Interviewer: How does a small helical binder grip a site where aromatic rings, prolines and methionines lie among backbone groups and lysines? It has to cover the greasy parts while leaving the polar ones with partners.

The target is a Lysinibacillus polyketide cyclase, possibly one domain of it: MSGKLPDIVKTITLNAPIEKVWDTVATAEKIASWFMPNDFQPIEGHEFTIQSPFGPSPCKVERVDAPHFLRFAWDEDGWFVTFELKEVGEQTEFTLTHGGWKEASHIIPKANAATEAIRTKMDGGWTMIIHHKLKEIAEA

The starting minibinder has 77 residues: SEERRRRLRLYRRLSRVFRRRREEVLEGGDWEFAWAFFSDPELLRRLVRRTGENIEEYSDEEVLRVMREVWREYRRR

The two are predicted to dock like this:
């Protein structure tokens, strides 16, 4: 076993201009409607909380390059999430990355479960979110 | 606002249930179920309609049972 599990990477082309997609993924009320309740602000260094089913997750905004890029640290086990937006004609290519995964057998303290098990659930969850709720809101 | 504060109290109650019943929720394979109550206001509204304002008086088992009933009905539509 070589080590850390690879990043989750999801890409979708959204039928909306980049400013609309940016608003959808970088505004607390919009994020809450496709992801989870939060008090995010797109300001580097801003600390915020995501209200998750298994408790509040402390987060910190690490980089913002509006309307193209957002990165935040998620929870306390080394995770990060990035959103990357590129214009493709009149559409927007949106790429979400969820990284910082440790080795498969590492127990994530908050979940009391192995990293591989949690990553598998998150991988499926991100696919569902991106192709349903996020797409619906961004293209509305 | 008062609505926002009420929602936060509900989220905290629900996450307590999920933490105390973690294995039942996670090993049941219903990640979508747990997430849905945090991302869809209609599900939360339906839950409140069934339990009333006194959800804190329910046991964790009762809260989970009602949540599963709401979820099952919602998905059929």
């Amino acid at each position: 076993m070589s080590g850390k599990l690879p990043d989750i990477v999801k890409t979708i082309t959204l039928n909306a201009p980049i400013e609309k997609v940016w608003d959808t993924v970088a505004t607390a009320e919009k994020i809450a409607s496709w992801f989870m309740p939060n008090d995010f602000q797109p300001i580097e260094g801003h600390e915020f909380t995501i209200q998750s089913p298994f408790g509040p997750s402390p987060c910190k905004v690490e980089r913002v390059d509006a309307p193209h890029f957002l990165r935040f640290a998620w929870d306390e086990d080394g995770w990060f999430v990035t959103f990357e937006l590129k214009e493709v004609g009149e559409q927007t290519e949106f790429t979400l990355t969820h990284g910082g995964w440790k080795e498969a057998s590492h127990i994530i303290p908050k979940a009391n479960a192995a990293t591989e098990a949690i990553r598998t659930k998150m991988d499926g969850g991100w696919t569902m979110i991106i192709h349903h709720k996020l797409k619906e809101i961004a293209e509305a | 606002s008062e609505e926002r504060r009420r929602r936060l109290r509900l989220y905290r109650r629900l996450s307590r249930v999920f933490r105390r019943r973690r294995e039942e929720v996670l090993e049941g394979g219903d990640w979508e179920f747990a997430w849905a109550f945090f991302s869809d206001p209609e599900l939360l509204r339906r839950l409140v309609r069934r339990t009333g304002e006194n959800i804190e008086e329910y046991s964790d088992e009762e809260v989970l049972r009602v949540m599963r009933e709401v979820w099952r009905e919602y998905r059929r539509r």

Designer: Every structure and effect here comes from computational prediction, and none is confirmed by experiment. Each design is compared with the parent, the best one so far.

Interviewer: Take R to A at position 22 of the binder, with E to S at position 27. R22 hydrogen-bonds to the target's K110 backbone and rests on its A111; E27 has no steady contact.

Designer: The pair is predicted to be neutral, so the parent stays. A22 only grazes target A111, suggesting that the arginine's contacts are dispensable.

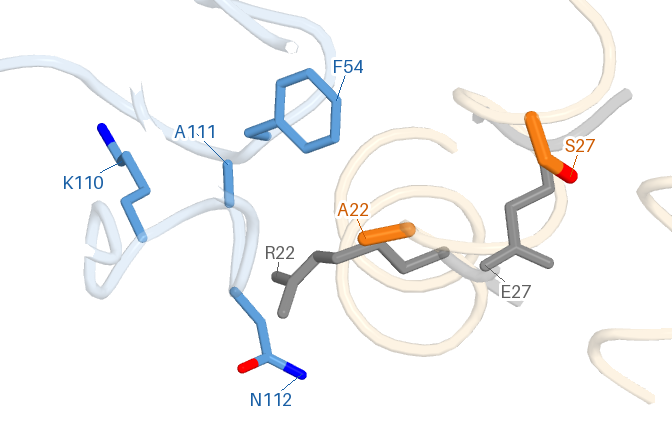
R to A at position 22 and E to S at position 27, old side chains gray and new orange, with target F54, K110, A111 and N112 blue. Throughout, dashed lines are the polar contacts of just the one model drawn; the text follows the consensus of the predictions, so the two can differ.

Interviewer: And E to S at position 27 alone?

Designer: That too is predicted to be neutral and is not kept. Neither side chain engages the target from this loop.

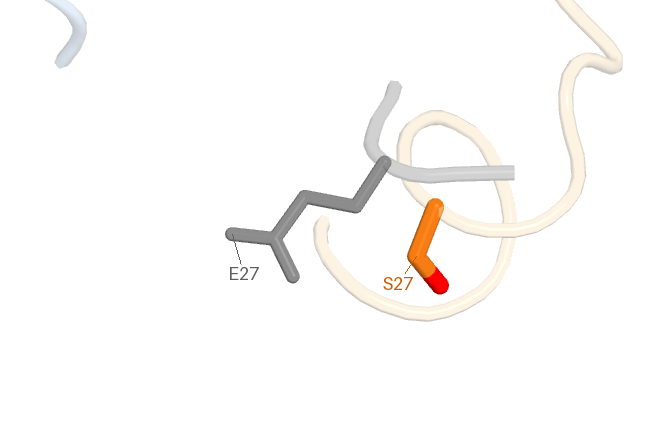
E to S at position 27, with no target residue nearby.

Interviewer: What about S to Y at position 39, in helix 3? The serine skims target A32, S33, F35 and K133.

Designer: In this parent it is predicted to be deleterious. No reliable pose emerges, so contacts cannot explain why.

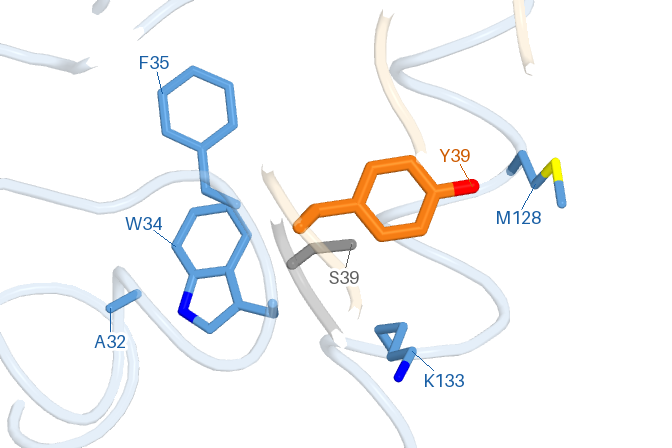
S to Y at position 39, near target W34, F35 and K133.

Interviewer: Next come Y to L at position 11, E to S at position 27 and W to F at position 31. Y11 touches target P37, and W31 target M122.

Designer: Together they are predicted to be beneficial, making a new parent. L11 still meets target P37, S27 stays free, and F31 reaches target F54, K121 and M122. Elsewhere, binder S15 bonds to the target's P53 backbone, W35 gains target W126 and D40 pairs with target K133, though L8 loses target Q51. The smaller ring may seat helix 3 better, but its effect isn't isolated.

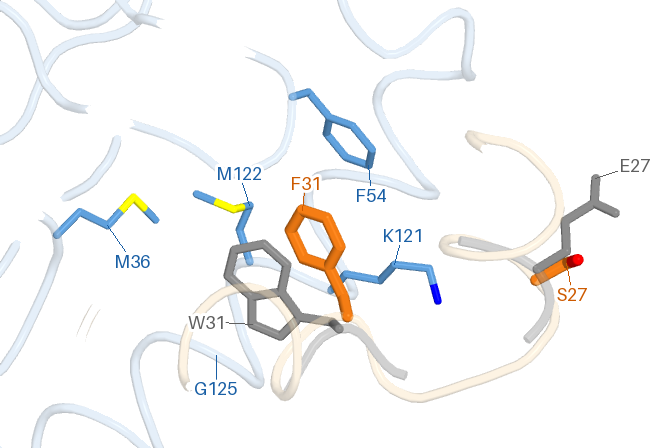
W to F at position 31 and E to S at position 27, with target F54, K121 and M122.

Interviewer: Consider S to F at position 15, F to W at position 18 and F to H at position 38. S15 bonds to the backbone of target P53 and G55, while the phenylalanines cover target Q51 through F54.

Designer: This is predicted to be strongly deleterious, with no dependable pose. Losing the hydroxyl, crowding the target loop or adding ring polarity could each contribute.

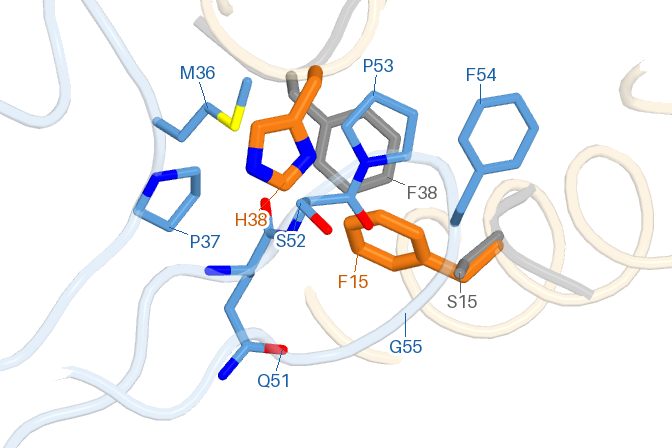
F to H at position 38 and S to F at position 15, overlaid on the parent's pose beside target Q51 through G55.

Interviewer: How about L to D at position 26, G to Y at position 29 and W to L at position 35? L26 touches target F54 and I118, and G29 has no steady partner. W35 nestles among target F35, M36, M122, G125, W126 and I129.

Designer: The combination is predicted to be deleterious. Its placement is uncertain, but putting charge against a greasy patch and shrinking a well-surrounded ring are both plausible costs.

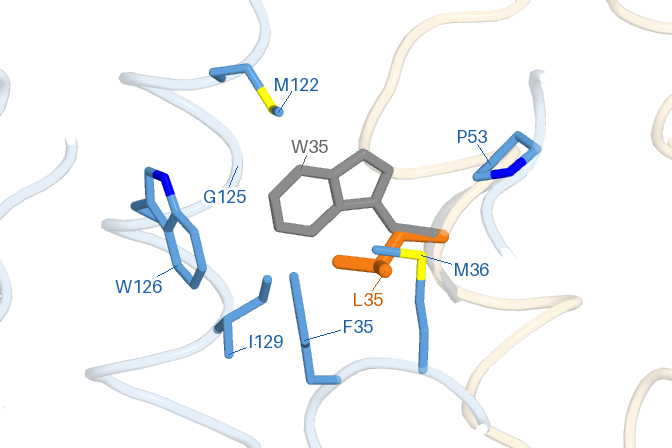
W to L at position 35, with target M36, M122, W126 and I129.

Interviewer: Suppose L to W at position 26 accompanies S to M at position 39, where serine now rests on target F35.

Designer: That design is predicted to be deleterious. W26 touches target F54, A111 and I118, and M39 target F35, M36 and I129. Binder W35 finds other partners but loses target F35, W126 and I129, so the added bulk may displace it.

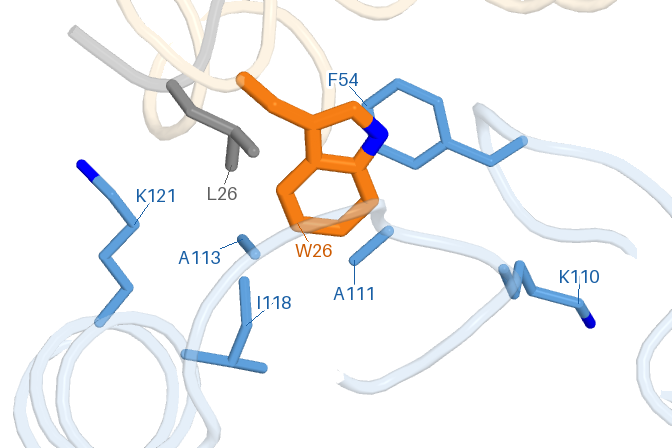
L to W at position 26, with target F54, A111 and I118.

Interviewer: What does F to L at position 38 do? The ring lies across target Q51, S52 and P53.

Designer: By itself it is predicted to be strongly deleterious, leaving no trustworthy pose. Leucine is hydrophobic too, so this stretch probably needs a broad, flat face.

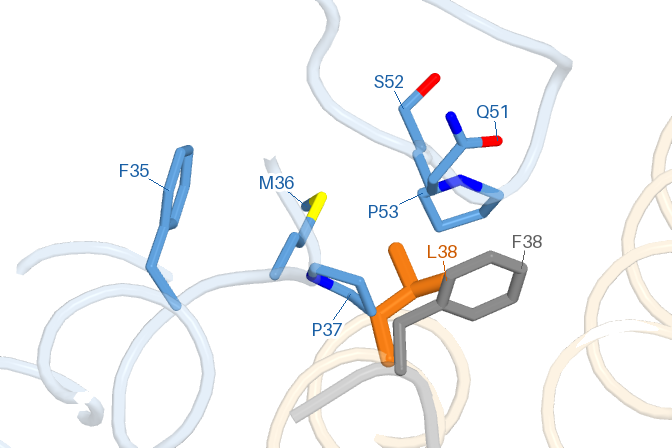
F to L at position 38, overlaid on the parent's pose beside target Q51, S52 and P53.

Interviewer: And F to I at position 38, with L to I at position 8, whose leucine touches target P37?

Designer: Again the design is predicted to be strongly deleterious, and its pose is unresolved. The missing ring is the likely cause, although position 8 may contribute.

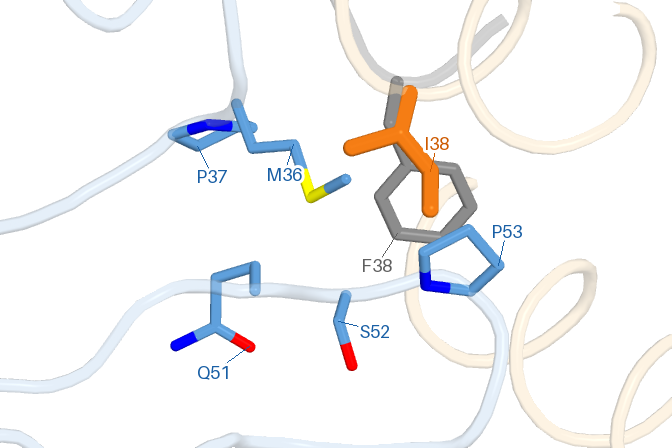
F to I at position 38, overlaid on the parent's pose near target P37, Q51 and P53.

Interviewer: Then F to E at position 31, against target F54, K121 and M122?

Designer: It is predicted to be strongly deleterious, with no convincing placement. Pairing with the lysine presumably cannot repay losing the ring and stripping water from a carboxylate.

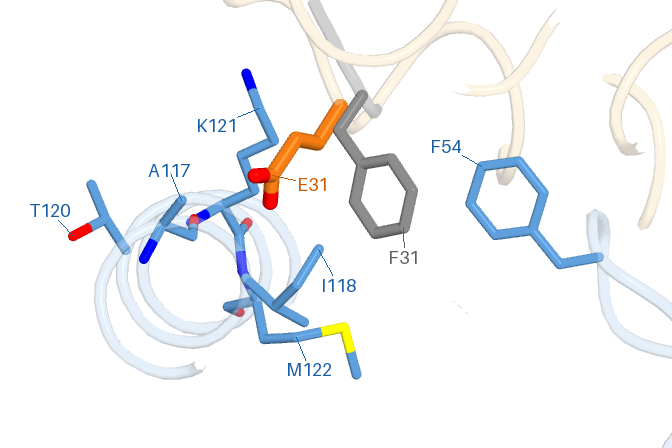
F to E at position 31, overlaid on the parent's pose among target F54, K121 and M122.

Interviewer: Take E to D at position 23 with S to Y at position 39. E23 has no lasting contact; S39 meets target F35.

Designer: These are predicted to be neutral, and the parent stands. D23 stays free, while Y39 reaches target W34, F35, I129 and K133. More contact need not mean improvement. Given its earlier result, tyrosine's effect seems to depend on the surrounding sequence.

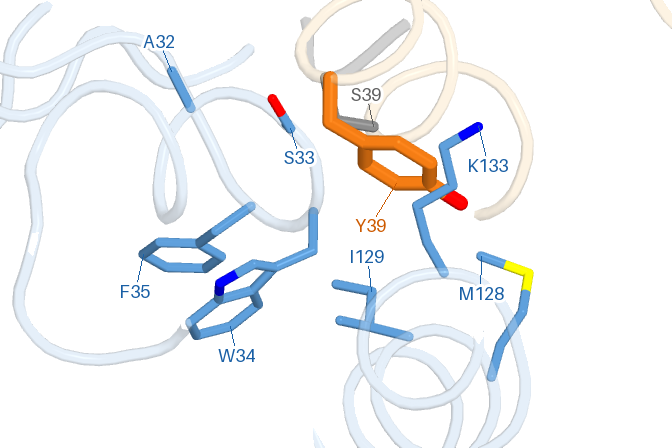
S to Y at position 39, with target W34, F35, I129 and K133.

Interviewer: What about W to T at position 35, in the pocket around target M122, W126 and I129?

Designer: The change is predicted to be deleterious. T35 touches only target M36 and P53, and binder F31 loses target F54. Threonine is probably too small to span the pocket.

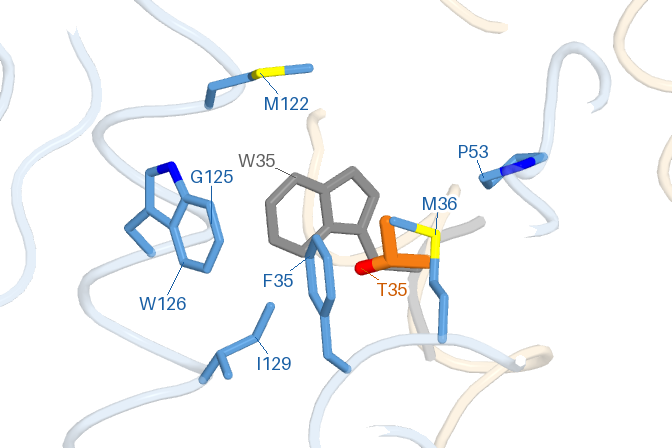
W to T at position 35, with target M36, P53 and W126.

Interviewer: Now S to Y at position 39 comes with D to E at position 40. S39 touches target F35, and D40 forms a salt bridge with target K133.

Designer: This pair is predicted to be beneficial and is carried forward. Y39 again covers target W34, F35, I129 and K133, and E40 keeps the bridge. The longer acid may accommodate the ring better, though it never appears alone.

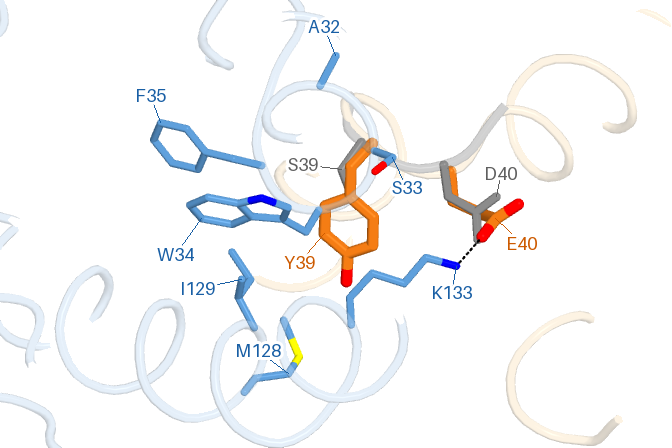
S to Y at position 39 and D to E at position 40, with target W34, F35 and K133.

Interviewer: And F to M at position 33, a helix 3 residue without steady target contact?

Designer: It is predicted to be strongly beneficial and joins the parent. M33 has no steady partner either, so direct contacts don't explain it. Binder S15 and W35 gain hydrogen bonds to the backbone of target G55 and F35 respectively, and V25 meets target F54. Perhaps the helices settle differently.

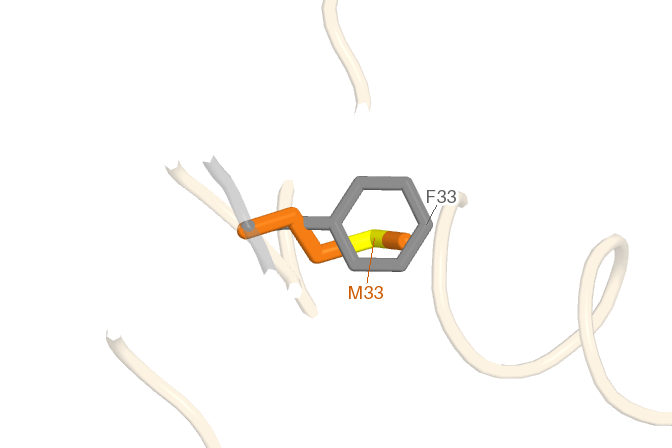
F to M at position 33, with no target residue nearby.

Interviewer: Consider E to L at position 32, Y to N at position 39 and E to D at position 40. E32 touches target M128, Y39 the patch around target I129, and E40 target K133.

Designer: The set is predicted to be deleterious. L32 and D40 keep those partners. N39 bonds to the backbone of target W34 and F35 but misses target I129 and K133, so lost ring packing may be the cost.

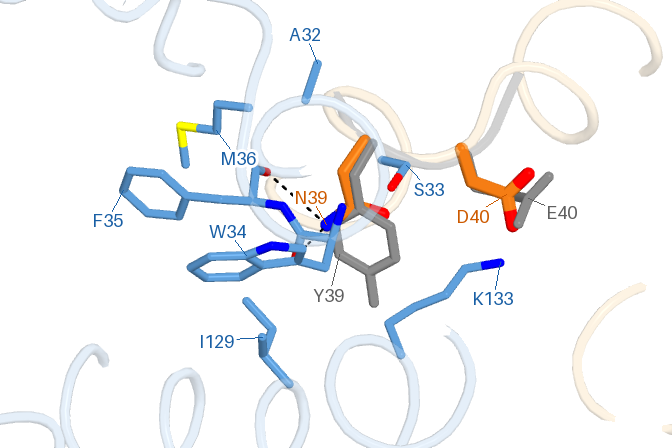
Y to N at position 39 and E to D at position 40, with target W34, F35 and K133.

Interviewer: How about F to L at position 37 and F to Y at position 38? F37 is off the interface; F38 covers target P37, Q51, S52 and P53.

Designer: They are predicted to be deleterious. L37 stays uninvolved. Y38 keeps the ring's partners, adding target M36 and a bond to the target's S52 backbone, while binder L11 loses target P37. Burying the hydroxyl may cost more than it returns, or position 37 may matter internally.

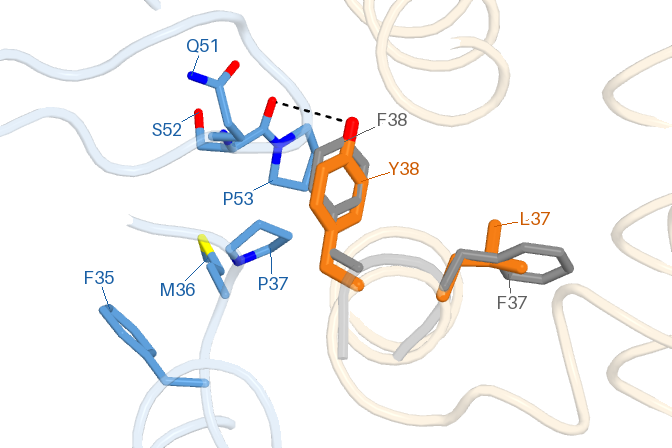
F to Y at position 38 and F to L at position 37, with target M36, P37 and S52.

Interviewer: What of R to A at position 22 with L to F at position 47? R22 now touches target F54, A111 and N112 and bonds to the backbone of target K110 and A111. L47, in helix 4, has no steady contact.

Designer: This design is predicted to be beneficial and becomes the parent. A22 merely brushes target F54 and A111, F47 stays off the target, and some contacts elsewhere disappear, so the interface offers no explanation. Since alanine appeared earlier in a neutral design, F47 might help internally, but the parents differ.

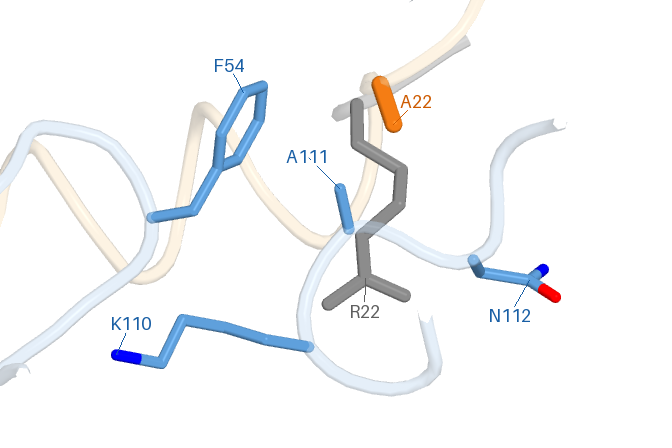
R to A at position 22, with target F54, K110, A111 and N112.

Interviewer: And Y to T at position 39, where the ring meets target W34, F35, I129 and K133?

Designer: Threonine is predicted to be deleterious. It keeps target W34 and bonds to the target's F35 backbone, but apparently lacks the reach for I129 and K133. Binder E32 also loses target M128.

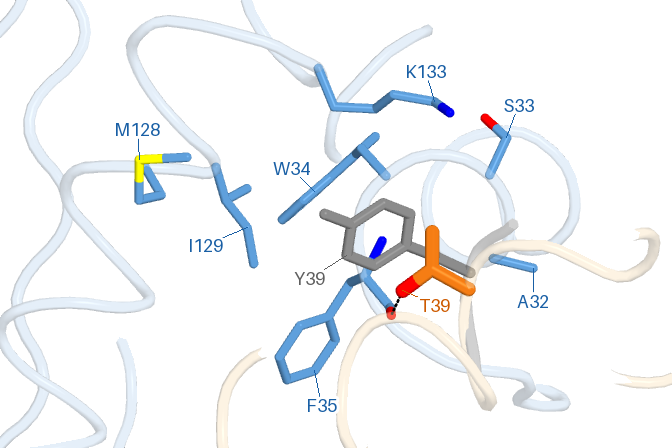
Y to T at position 39, with target W34, F35, I129 and K133.

Interviewer: Take F to T at position 18 and W to M at position 35. F18 lies on target P53 and F54; W35 fills its pocket and bonds to the target's F35 backbone.

Designer: Together these are predicted to be strongly deleterious. T18 bonds to the target's P53 backbone but loses F54, M35 touches only target M36 and P53, and binder S15 loses its hydrogen bonds. Removing both rings probably loosens neighbouring parts of the interface.

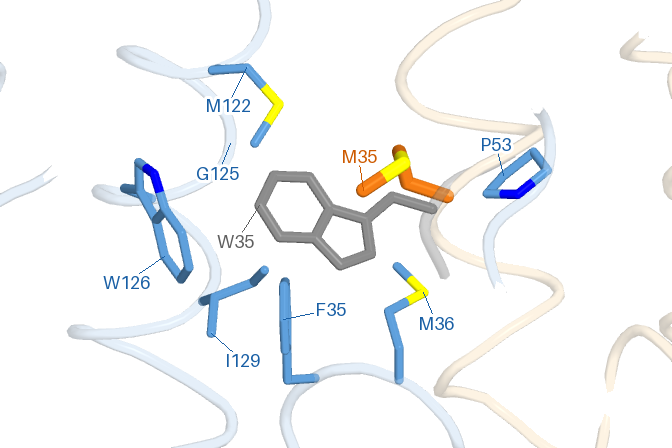
W to M at position 35, with target M36, P53 and W126.

Interviewer: Which design comes out best?

Designer: The one carrying L11, A22, S27, F31, M33, Y39, E40 and F47, which is predicted to be far better than the start.

Its sequence is: SEERRRRLRLLRRLSRVFRRRAEEVLSGGDFEMAWAFFYEPELLRRFVRRTGENIEEYSDEEVLRVMREVWREYRRR

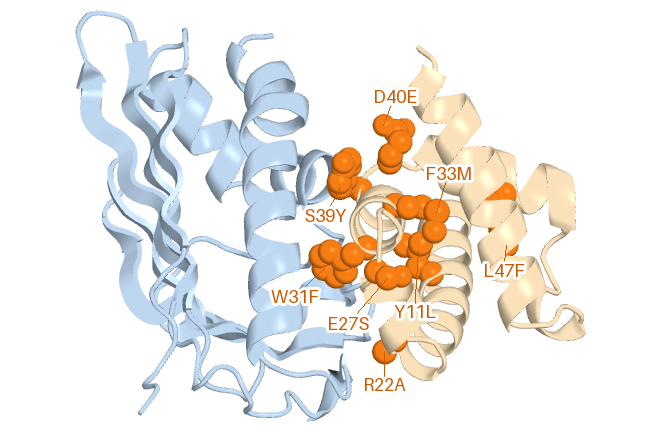
The final complex, with the target pale blue, the binder pale orange and side chains that differ from the start as orange spheres.

Interviewer: So what does this target want from a binder?

Designer: The predictions favor an aromatic face on helix 3: phenylalanine at 31 against target F54 and M122, tryptophan at 35 reaching target W126 and I129, and phenylalanine at 38 across target Q51 through P53. They also favor tyrosine at 39 together with glutamate at 40, beside target K133. In the confidently modelled final interface, binder F18 and L26 add hydrophobic cover on target F54, while the small S15 bonds to the target backbone. Off the interface, methionine is favored over phenylalanine at 33.

They argue against negative charge at 31, aliphatic replacements at 38, and smaller side chains in place of W35 or Y39. Aspartate or tryptophan at 26 and tyrosine at 38 also look unfavorable, though that evidence comes only from combined changes.